# Nanobody substitutions against ribosomal protein uL30

Our target is the large ribosomal subunit protein uL30 from Alphaproteobacteria.

Target sequence: MAEKKSKKQDGATGTVTVEQVRSANRKPKVQRETLIGLGLNKMHRRRTLKDTPQVRGMIAKIPHLVRVVDES

Starting nanobody, numbered sequentially: QGQLVESGGGLVQPGGSLRLSCADAGSTFDRHYMGWYRQAPGKERELVAHITSNGRANYADFVKGRFTISRDNAKSTLYLQMNSLKPEDTAMYYCAKLVEEGYGLRPSYWGQGTRVTVSA

Modelled complex:
């Protein structure tokens, strides 16, 4: 139970910052939607996200479009 | 809510250090993730560092070991220790409260900024 779940208080949850490194033009719809879900809509844009398994899964679905630029 | 006031900026030579402070007159400082951002002339505002409500820090790649974000919840004050400053660090520096939006955190409730100039 405690393995992946941080303390229920979100103040203990880390963050991950991602950058869009390629255009979403001519990419499959699911990849474009994943990018939008991460809050990214332009090359070189960065977004700070809560470091959760769902966010990590979204990043892992589009490793060619984004990179992790910082994490804690 | 909250009025954030940054201070500690100034002129410094390359390799020098500055410590920025951000005082929050509001009553919710300890509940917010906080961030430092910077904006150089003609550039978009970019993240420097942010810190969770209980002190876990995160840094932009360009910072790597040079800056340290910290907070003192008892004094409702956010800090940025800036070491090994480079001319590229010249910018207006802002603090902000971060609010949740979707899967992310978005800066809100900006301060007025403090200017940092790094030149020989």
């Amino acid at each position: 139970m405690a393995e992946k779940k941080s303390k229920k208080q979100d103040g203990a949850t880390g963050t991950v910052t991602v950058e869009q490194v390629r255009s979403a033009n001519r990419k499959p719809k699911v990849q474009r939607e994943t990018l939008i879900g991460l809050g990214l809509n332009k090359m070189h844009r960065r977004r700070t996200l809560k470091d959760t398994p769902q966010v990590r899964g979204m990043i892992a679905k589009i490793p060619h479009l984004v990179r992790v630029v910082d994490e804690s | 809510q909250g009025q954030l006031v940054e201070s500690g900026g100034g002129l410094v030579q390359p390799g020098g250090s500055l410590r920025l402070s951000c005082a929050d007159a509001g009553s919710t400082f300890d509940r917010h993730y906080m961030g430092w951002y910077r904006q150089a002339p003609g550039k978009e505002r970019e993240l420097v560092a942010h810190i969770t409500s209980n002190g876990r820090a995160n840094y932009a790649d360009f910072v790597k070991g040079r800056f340290t974000i910290s907070r003192d919840n008892a004094k409702s004050t956010l800090y940025l220790q800036m070491n090994s400053l480079k001319p590229e660090d010249t910018a207006m520096y802002y603090c902000a409260k971060l609010v949740e939006e979707g899967y992310g955190l978005r800066p809100s409730y900006w301060g007025q900024g403090t200017r940092v100039t790094v030149s020989a």

Every structure and outcome here is a computed prediction, untested by experiment.

## D30G and A57T

We begin with D30G in CDR1 and A57T in CDR2, and predicted binding is improved. Position 30 has no stable target contact either way, and position 57 only gives up a glancing contact with target S72. The contacts don't explain the gain, but this mutant becomes our incumbent, the design we build on.

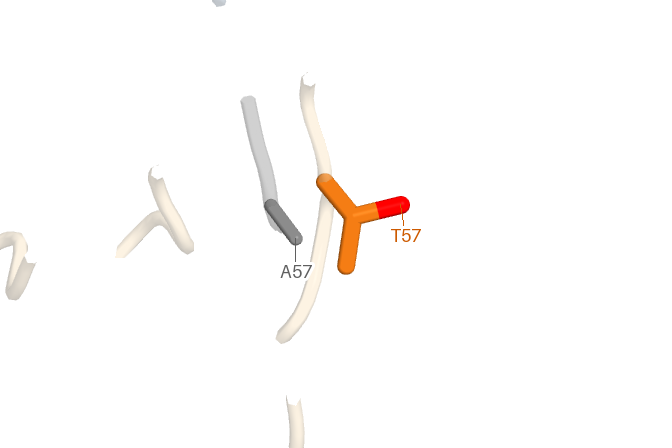
A57T has no target residue near enough to draw; close-ups show old side chains in gray, new ones in orange and target residues in blue. These views use one predicted model apiece and draw its polar contacts as dashes; the description keeps to bonds found in a majority of the models.

## N54D

With N54D in CDR2, predicted affinity is much lower. The asparagine rests against target G11, while the aspartate mutant cannot be placed reliably. The two are similar in shape, so the new charge or lost amide is the likely cause.

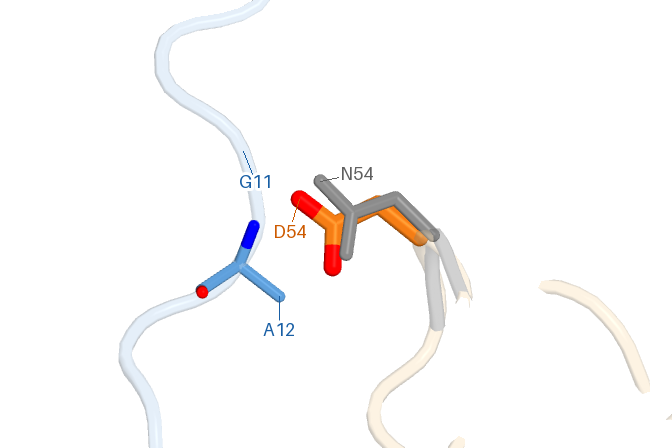
N54D is laid onto the incumbent's pose, beside target G11 and A12.

## Y33S

Y33S, in CDR1, ranks far worse. The tyrosine hydrogen-bonds to the backbone of target T13 and lies against both T13 and T15. With serine the binding mode is uncertain, probably because it lacks the ring's reach and surface.

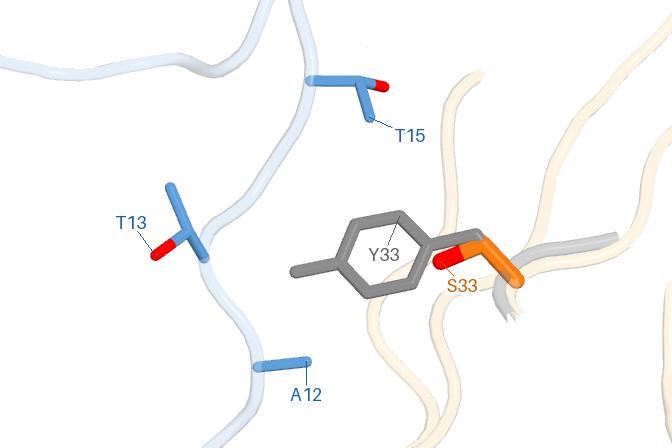
Y33S is overlaid on the incumbent's pose, with target A12, T13 and T15.

## H50R

H50R, in CDR2, is predicted to impair binding. Histidine hydrogen-bonds to target T15 and leans on target T48, whereas arginine yields no dependable complex. A long, charged side chain may fit poorly beside these threonines.

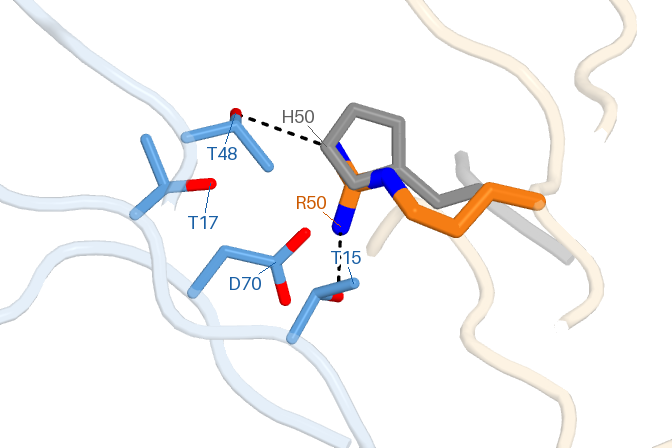
H50R appears with target T15, T17, T48 and D70.

## T57N

Back at position 57, T57N ranks worse. The mutant's placement is uncertain, yet threonine has no lasting target contact to lose. We keep T57 without an explanation from the interface.

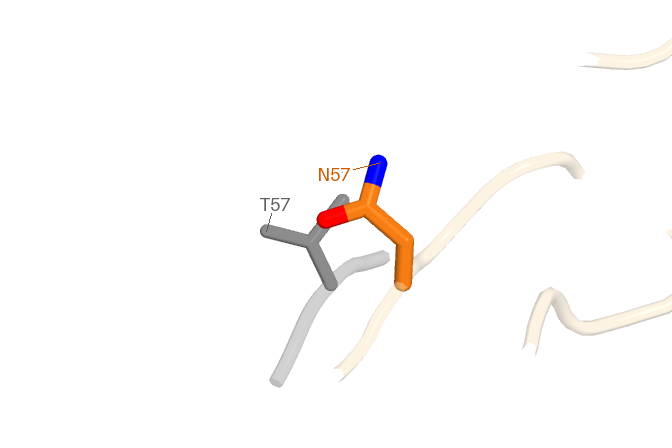
T57N is shown with no target residue in drawing range.

## N54I, N58H, E101Y and Y103V

Now take N54I and N58H in CDR2 with E101Y and Y103V in CDR3: predicted binding is greatly reduced. In the incumbent, N54 meets target G11, N58 hydrogen-bonds to target T15, E101 forms a salt bridge with target R47, and Y103 covers target V55 and M58. No clear arrangement emerges for the mutant, and we cannot single out a cause.

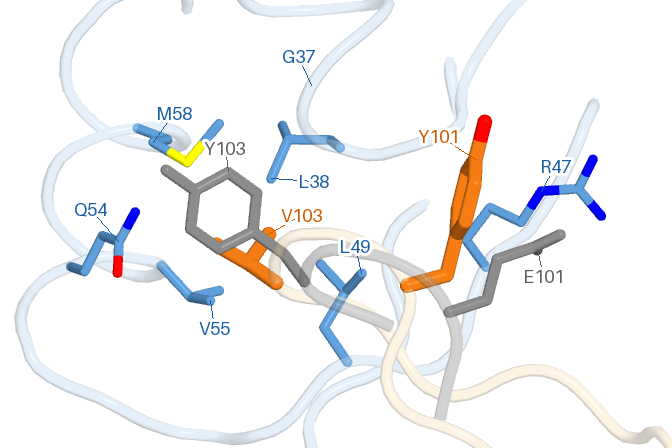
Y103V and E101Y appear with target residues including R47, V55 and M58.

## T52H and G104Y

Pairing T52H in CDR2 with G104Y in CDR3 gives much lower predicted affinity. T52 grazes target T13 and G14, and G104 skims the target strand from R47 to K50. The mutant has no well-defined position; either new ring might crowd the interface.

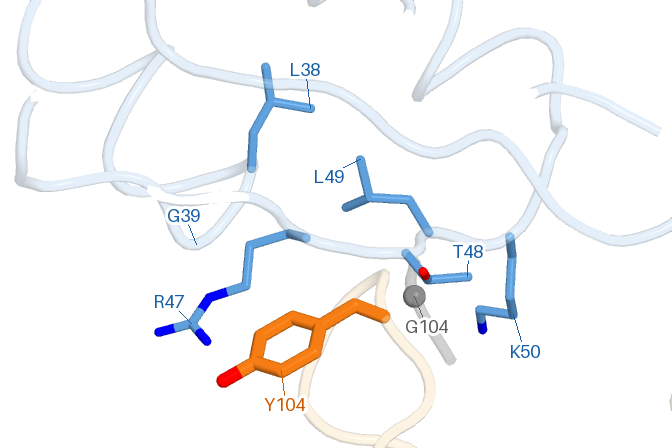
G104Y is shown with target L38, G39 and R47 through K50.

## L105V

Predicted binding is reduced by L105V in CDR3. Leucine makes a backbone-to-backbone hydrogen bond with target T48 and lies along target K50. Valine leaves the complex unresolved, perhaps because it is shorter and branches right beside the backbone.

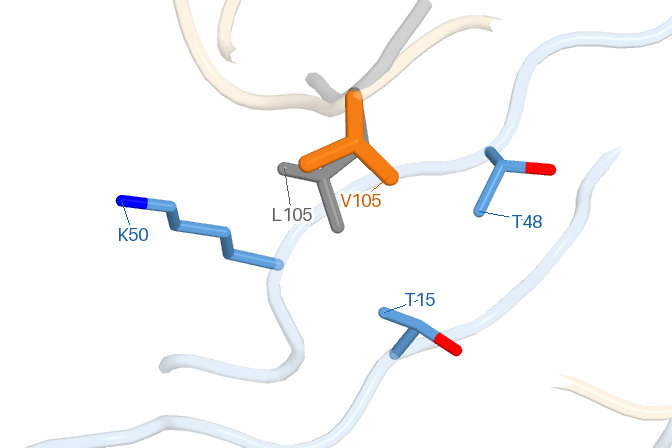
L105V appears with target T15, T48 and K50.

## R56T

The CDR2 mutant R56T ranks far worse. Arginine only brushes target A12 and G14, yet with threonine the nanobody cannot be positioned with confidence. Such light contacts don't account for so large a drop.

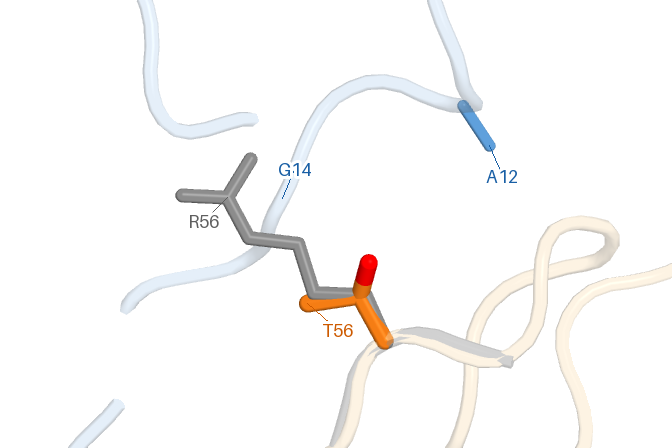
R56T is laid onto the incumbent's pose, near target A12 and G14.

## Y33R, N58L, Y103L and L105N

Together, Y33R, N58L, Y103L and L105N are predicted to impair binding severely. They remove the ring against target T13 and the amide by target T15, reshape the side chain facing target V55 and M58, and replace the leucine along target K50. No trustworthy complex results, and any of these could contribute.

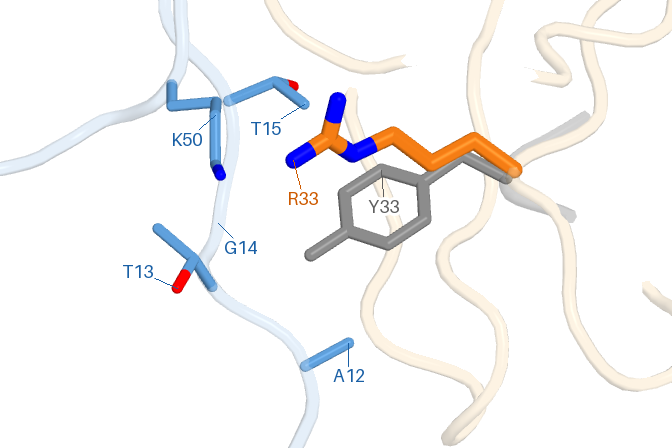
Y33R is overlaid on the incumbent's pose, with target A12 through T15 and K50.

## L105I

For L105I, predicted affinity is much lower. Leucine's fit along target T48 and K50 gives way to an uncertain binding mode. Isoleucine has leucine's size but valine's early branch, which suggests that shape matters here.

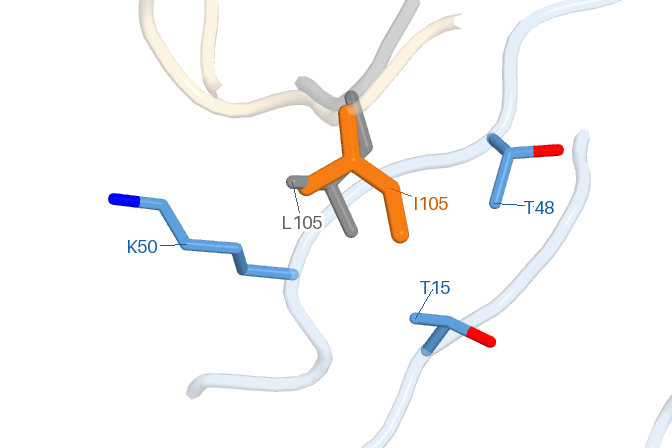
L105I is shown beside target T15, T48 and K50.

## G104T

G104T is predicted to improve binding, and this mutant becomes the incumbent. Where glycine hardly meets the target, threonine sits against its L49, plausibly filling spare room. Nearby, binder E100 settles against target K50 and binder L105 against target T48. The gain comes even though binder E101 loses its hydrogen bond and salt bridge to target R47.

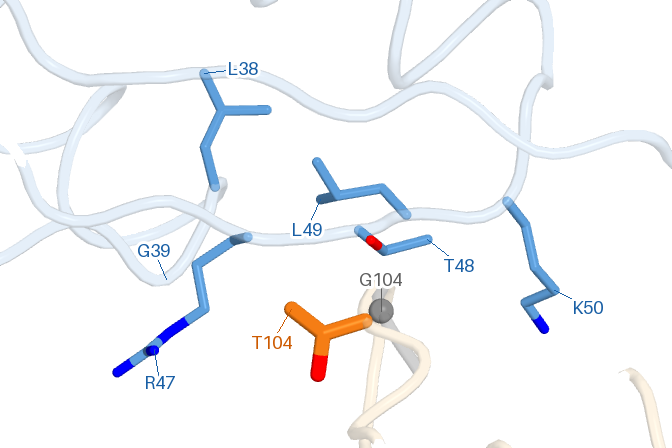
G104T appears with target L38, G39 and R47 through K50.

## H50S, T52N, Y103I and T104I

Combine H50S, T52N, Y103I and T104I, and predicted affinity is much higher, so all four carry forward. In CDR2, S50 trades contact with target T48 for a hydrogen bond to target T15, while N52 bonds to the target backbone at T13 as well as G11.

In CDR3, I103 keeps the tyrosine's contacts with target V55 and M58, adds target L49, and pairs backbones with target K50. Position 104 shifts from target L49 to L38, and framework E46 gains a salt bridge to target R46. Aliphatic side chains plausibly suit this hydrophobic patch between strand and helices, though we cannot credit any one substitution.

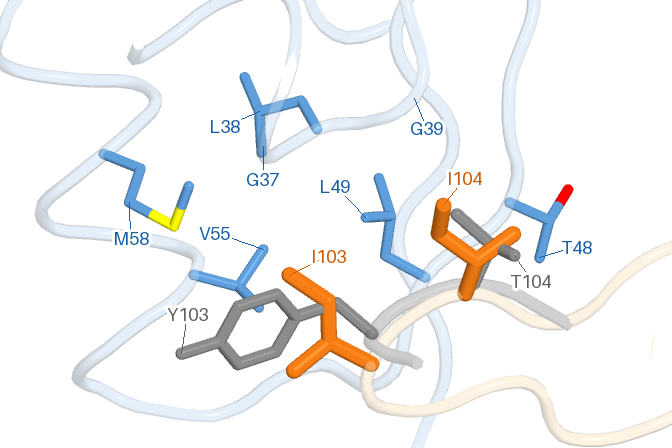
Y103I and T104I appear with target residues including L38, L49, V55 and M58.

## S53Y, R56N, I104F and L105I

The mutant carrying S53Y, R56N, I104F and L105I ranks far worse. Y53, like serine, only grazes target G11, and N56 loosens the contact with target G14. F104 spreads from target L38 onto G39 and L49, but binder I103 loses target M58, and I105 loses target T15 and L49. L105I is a suspect, given its earlier result alone.

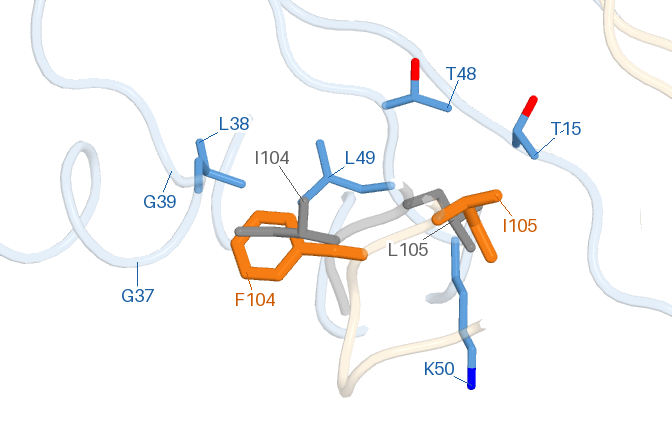
L105I and I104F are shown with target residues including T15, L38, T48 and L49.

## H32D

With H32D in CDR1, predicted binding is sharply reduced. Histidine has no persistent target contact, so the contacts cannot tell us why the mutant's placement becomes unreliable. An effect on the loop carrying Y33 is one possibility.

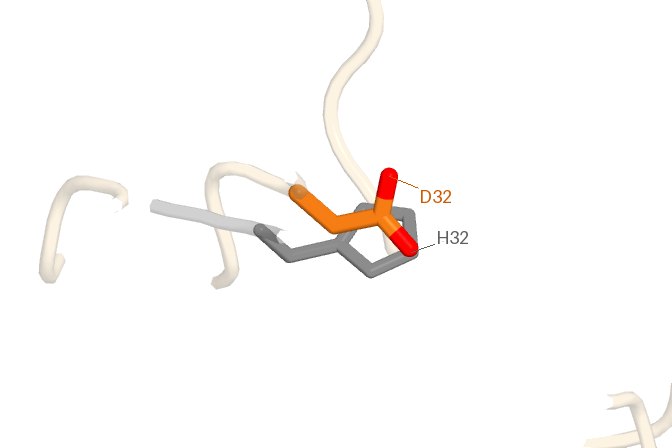
H32D is shown without target residues, none being close enough.

## N52L and S53T

N52L with S53T lowers predicted affinity. Leucine rests on target G11 and G14 but gives up asparagine's hydrogen bonds to the target backbone. T53 gains a backbone partner in target Q9 and binder Y33 adds contacts, while binder R56 loses its hold on target G14. The losses apparently outweigh the gains.

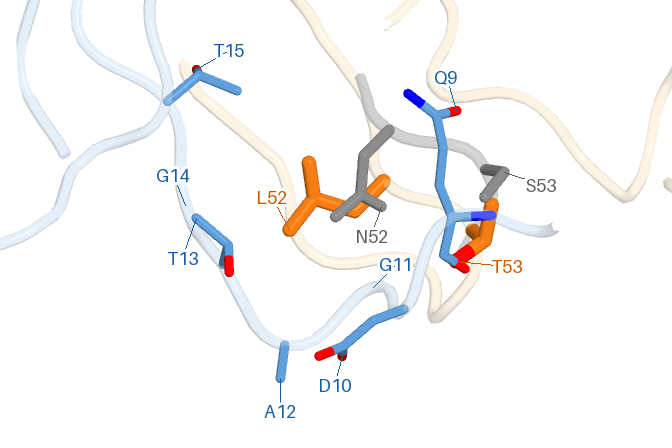
N52L and S53T appear with target Q9 through T15.

## R56G

R56G is predicted to impair binding greatly. Arginine lies against target G14 in this incumbent, and with glycine there is no convincing complex. Since threonine also fares badly, something about the arginine side chain seems to matter.

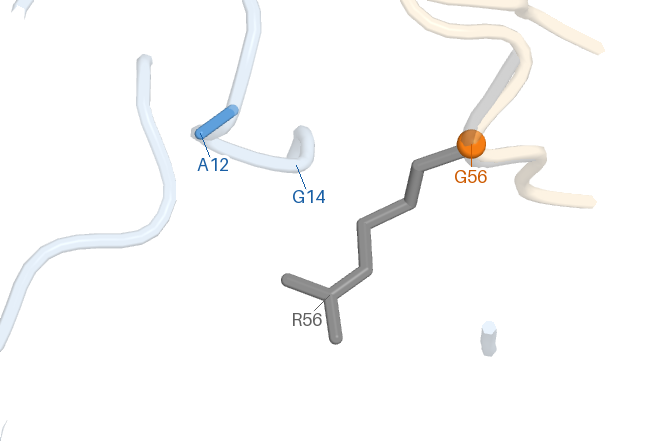
R56G is laid onto the incumbent's pose, beside target A12 and G14.

## I103V

I103V ranks worse. Valine keeps the backbone hydrogen bond with target K50 and the contact with target V55, but loses target L49 and M58. Isoleucine's extra carbon appears to help it span the patch.

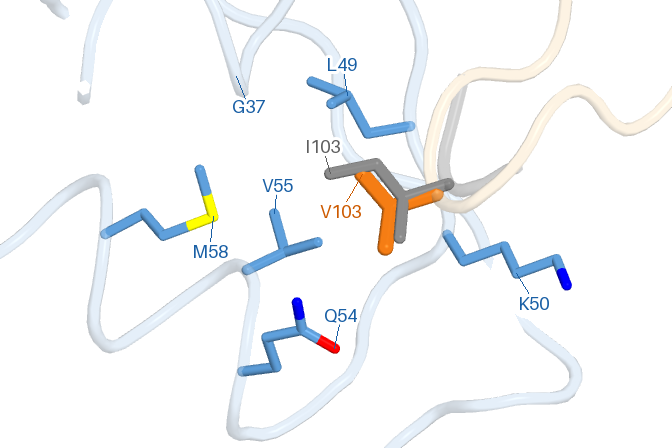
I103V is shown with target residues including L49, K50, V55 and M58.

## N52T

Predicted binding is improved by N52T, which restores the starting residue and is kept. Threonine gives up the hydrogen bond to target T13, but retains the one to target G11 and nestles against that glycine. Binder Y33 gains contact with target Q9 and G11, and the backbone of binder L98 bonds to target Q9, although R56 loses its contact with target G14. A compact polar residue may let this target loop fit more closely.

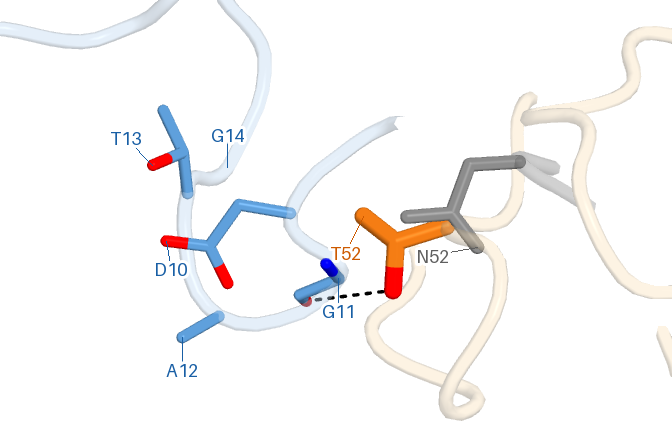
N52T appears with target D10 through G14.

## What this target wants from a binder

That last mutant is our best overall. It carries D30G, H50S, A57T, Y103I and G104I, and ranks far better than the start.

Final sequence: QGQLVESGGGLVQPGGSLRLSCADAGSTFGRHYMGWYRQAPGKERELVASITSNGRTNYADFVKGRFTISRDNAKSTLYLQMNSLKPEDTAMYYCAKLVEEGIILRPSYWGQGTRVTVSA

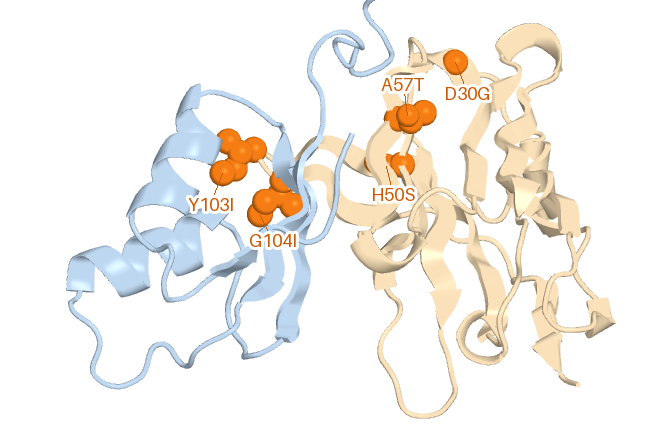
The final complex shows the target in pale blue, the binder in pale orange and side chains differing from the start as orange spheres.

In CDR3, the predictions favor aliphatic side chains of particular shapes. Isoleucine at 103 spans target L49, V55 and M58, and leucine at 105 lies along the target strand, their backbones bonding to target K50 and T48 respectively. At 104, threonine ranks above glycine, while the final isoleucine is supported only in combination.

Along the target's stretch from Q9 to T15, they favor hydrogen-bonding partners: tyrosine at 33, small polar residues at 50 and 52, asparagine at 54 and arginine at 56. They also favor keeping binder H32 and T57, for reasons the contacts leave open.

Finally, the predictions argue against aspartate at 32 or 54, arginine at 50, serine at 33, shortening R56 or I103, and valine or isoleucine at 105. Aromatic rings at 104 also deserve caution, though we see them only alongside other substitutions.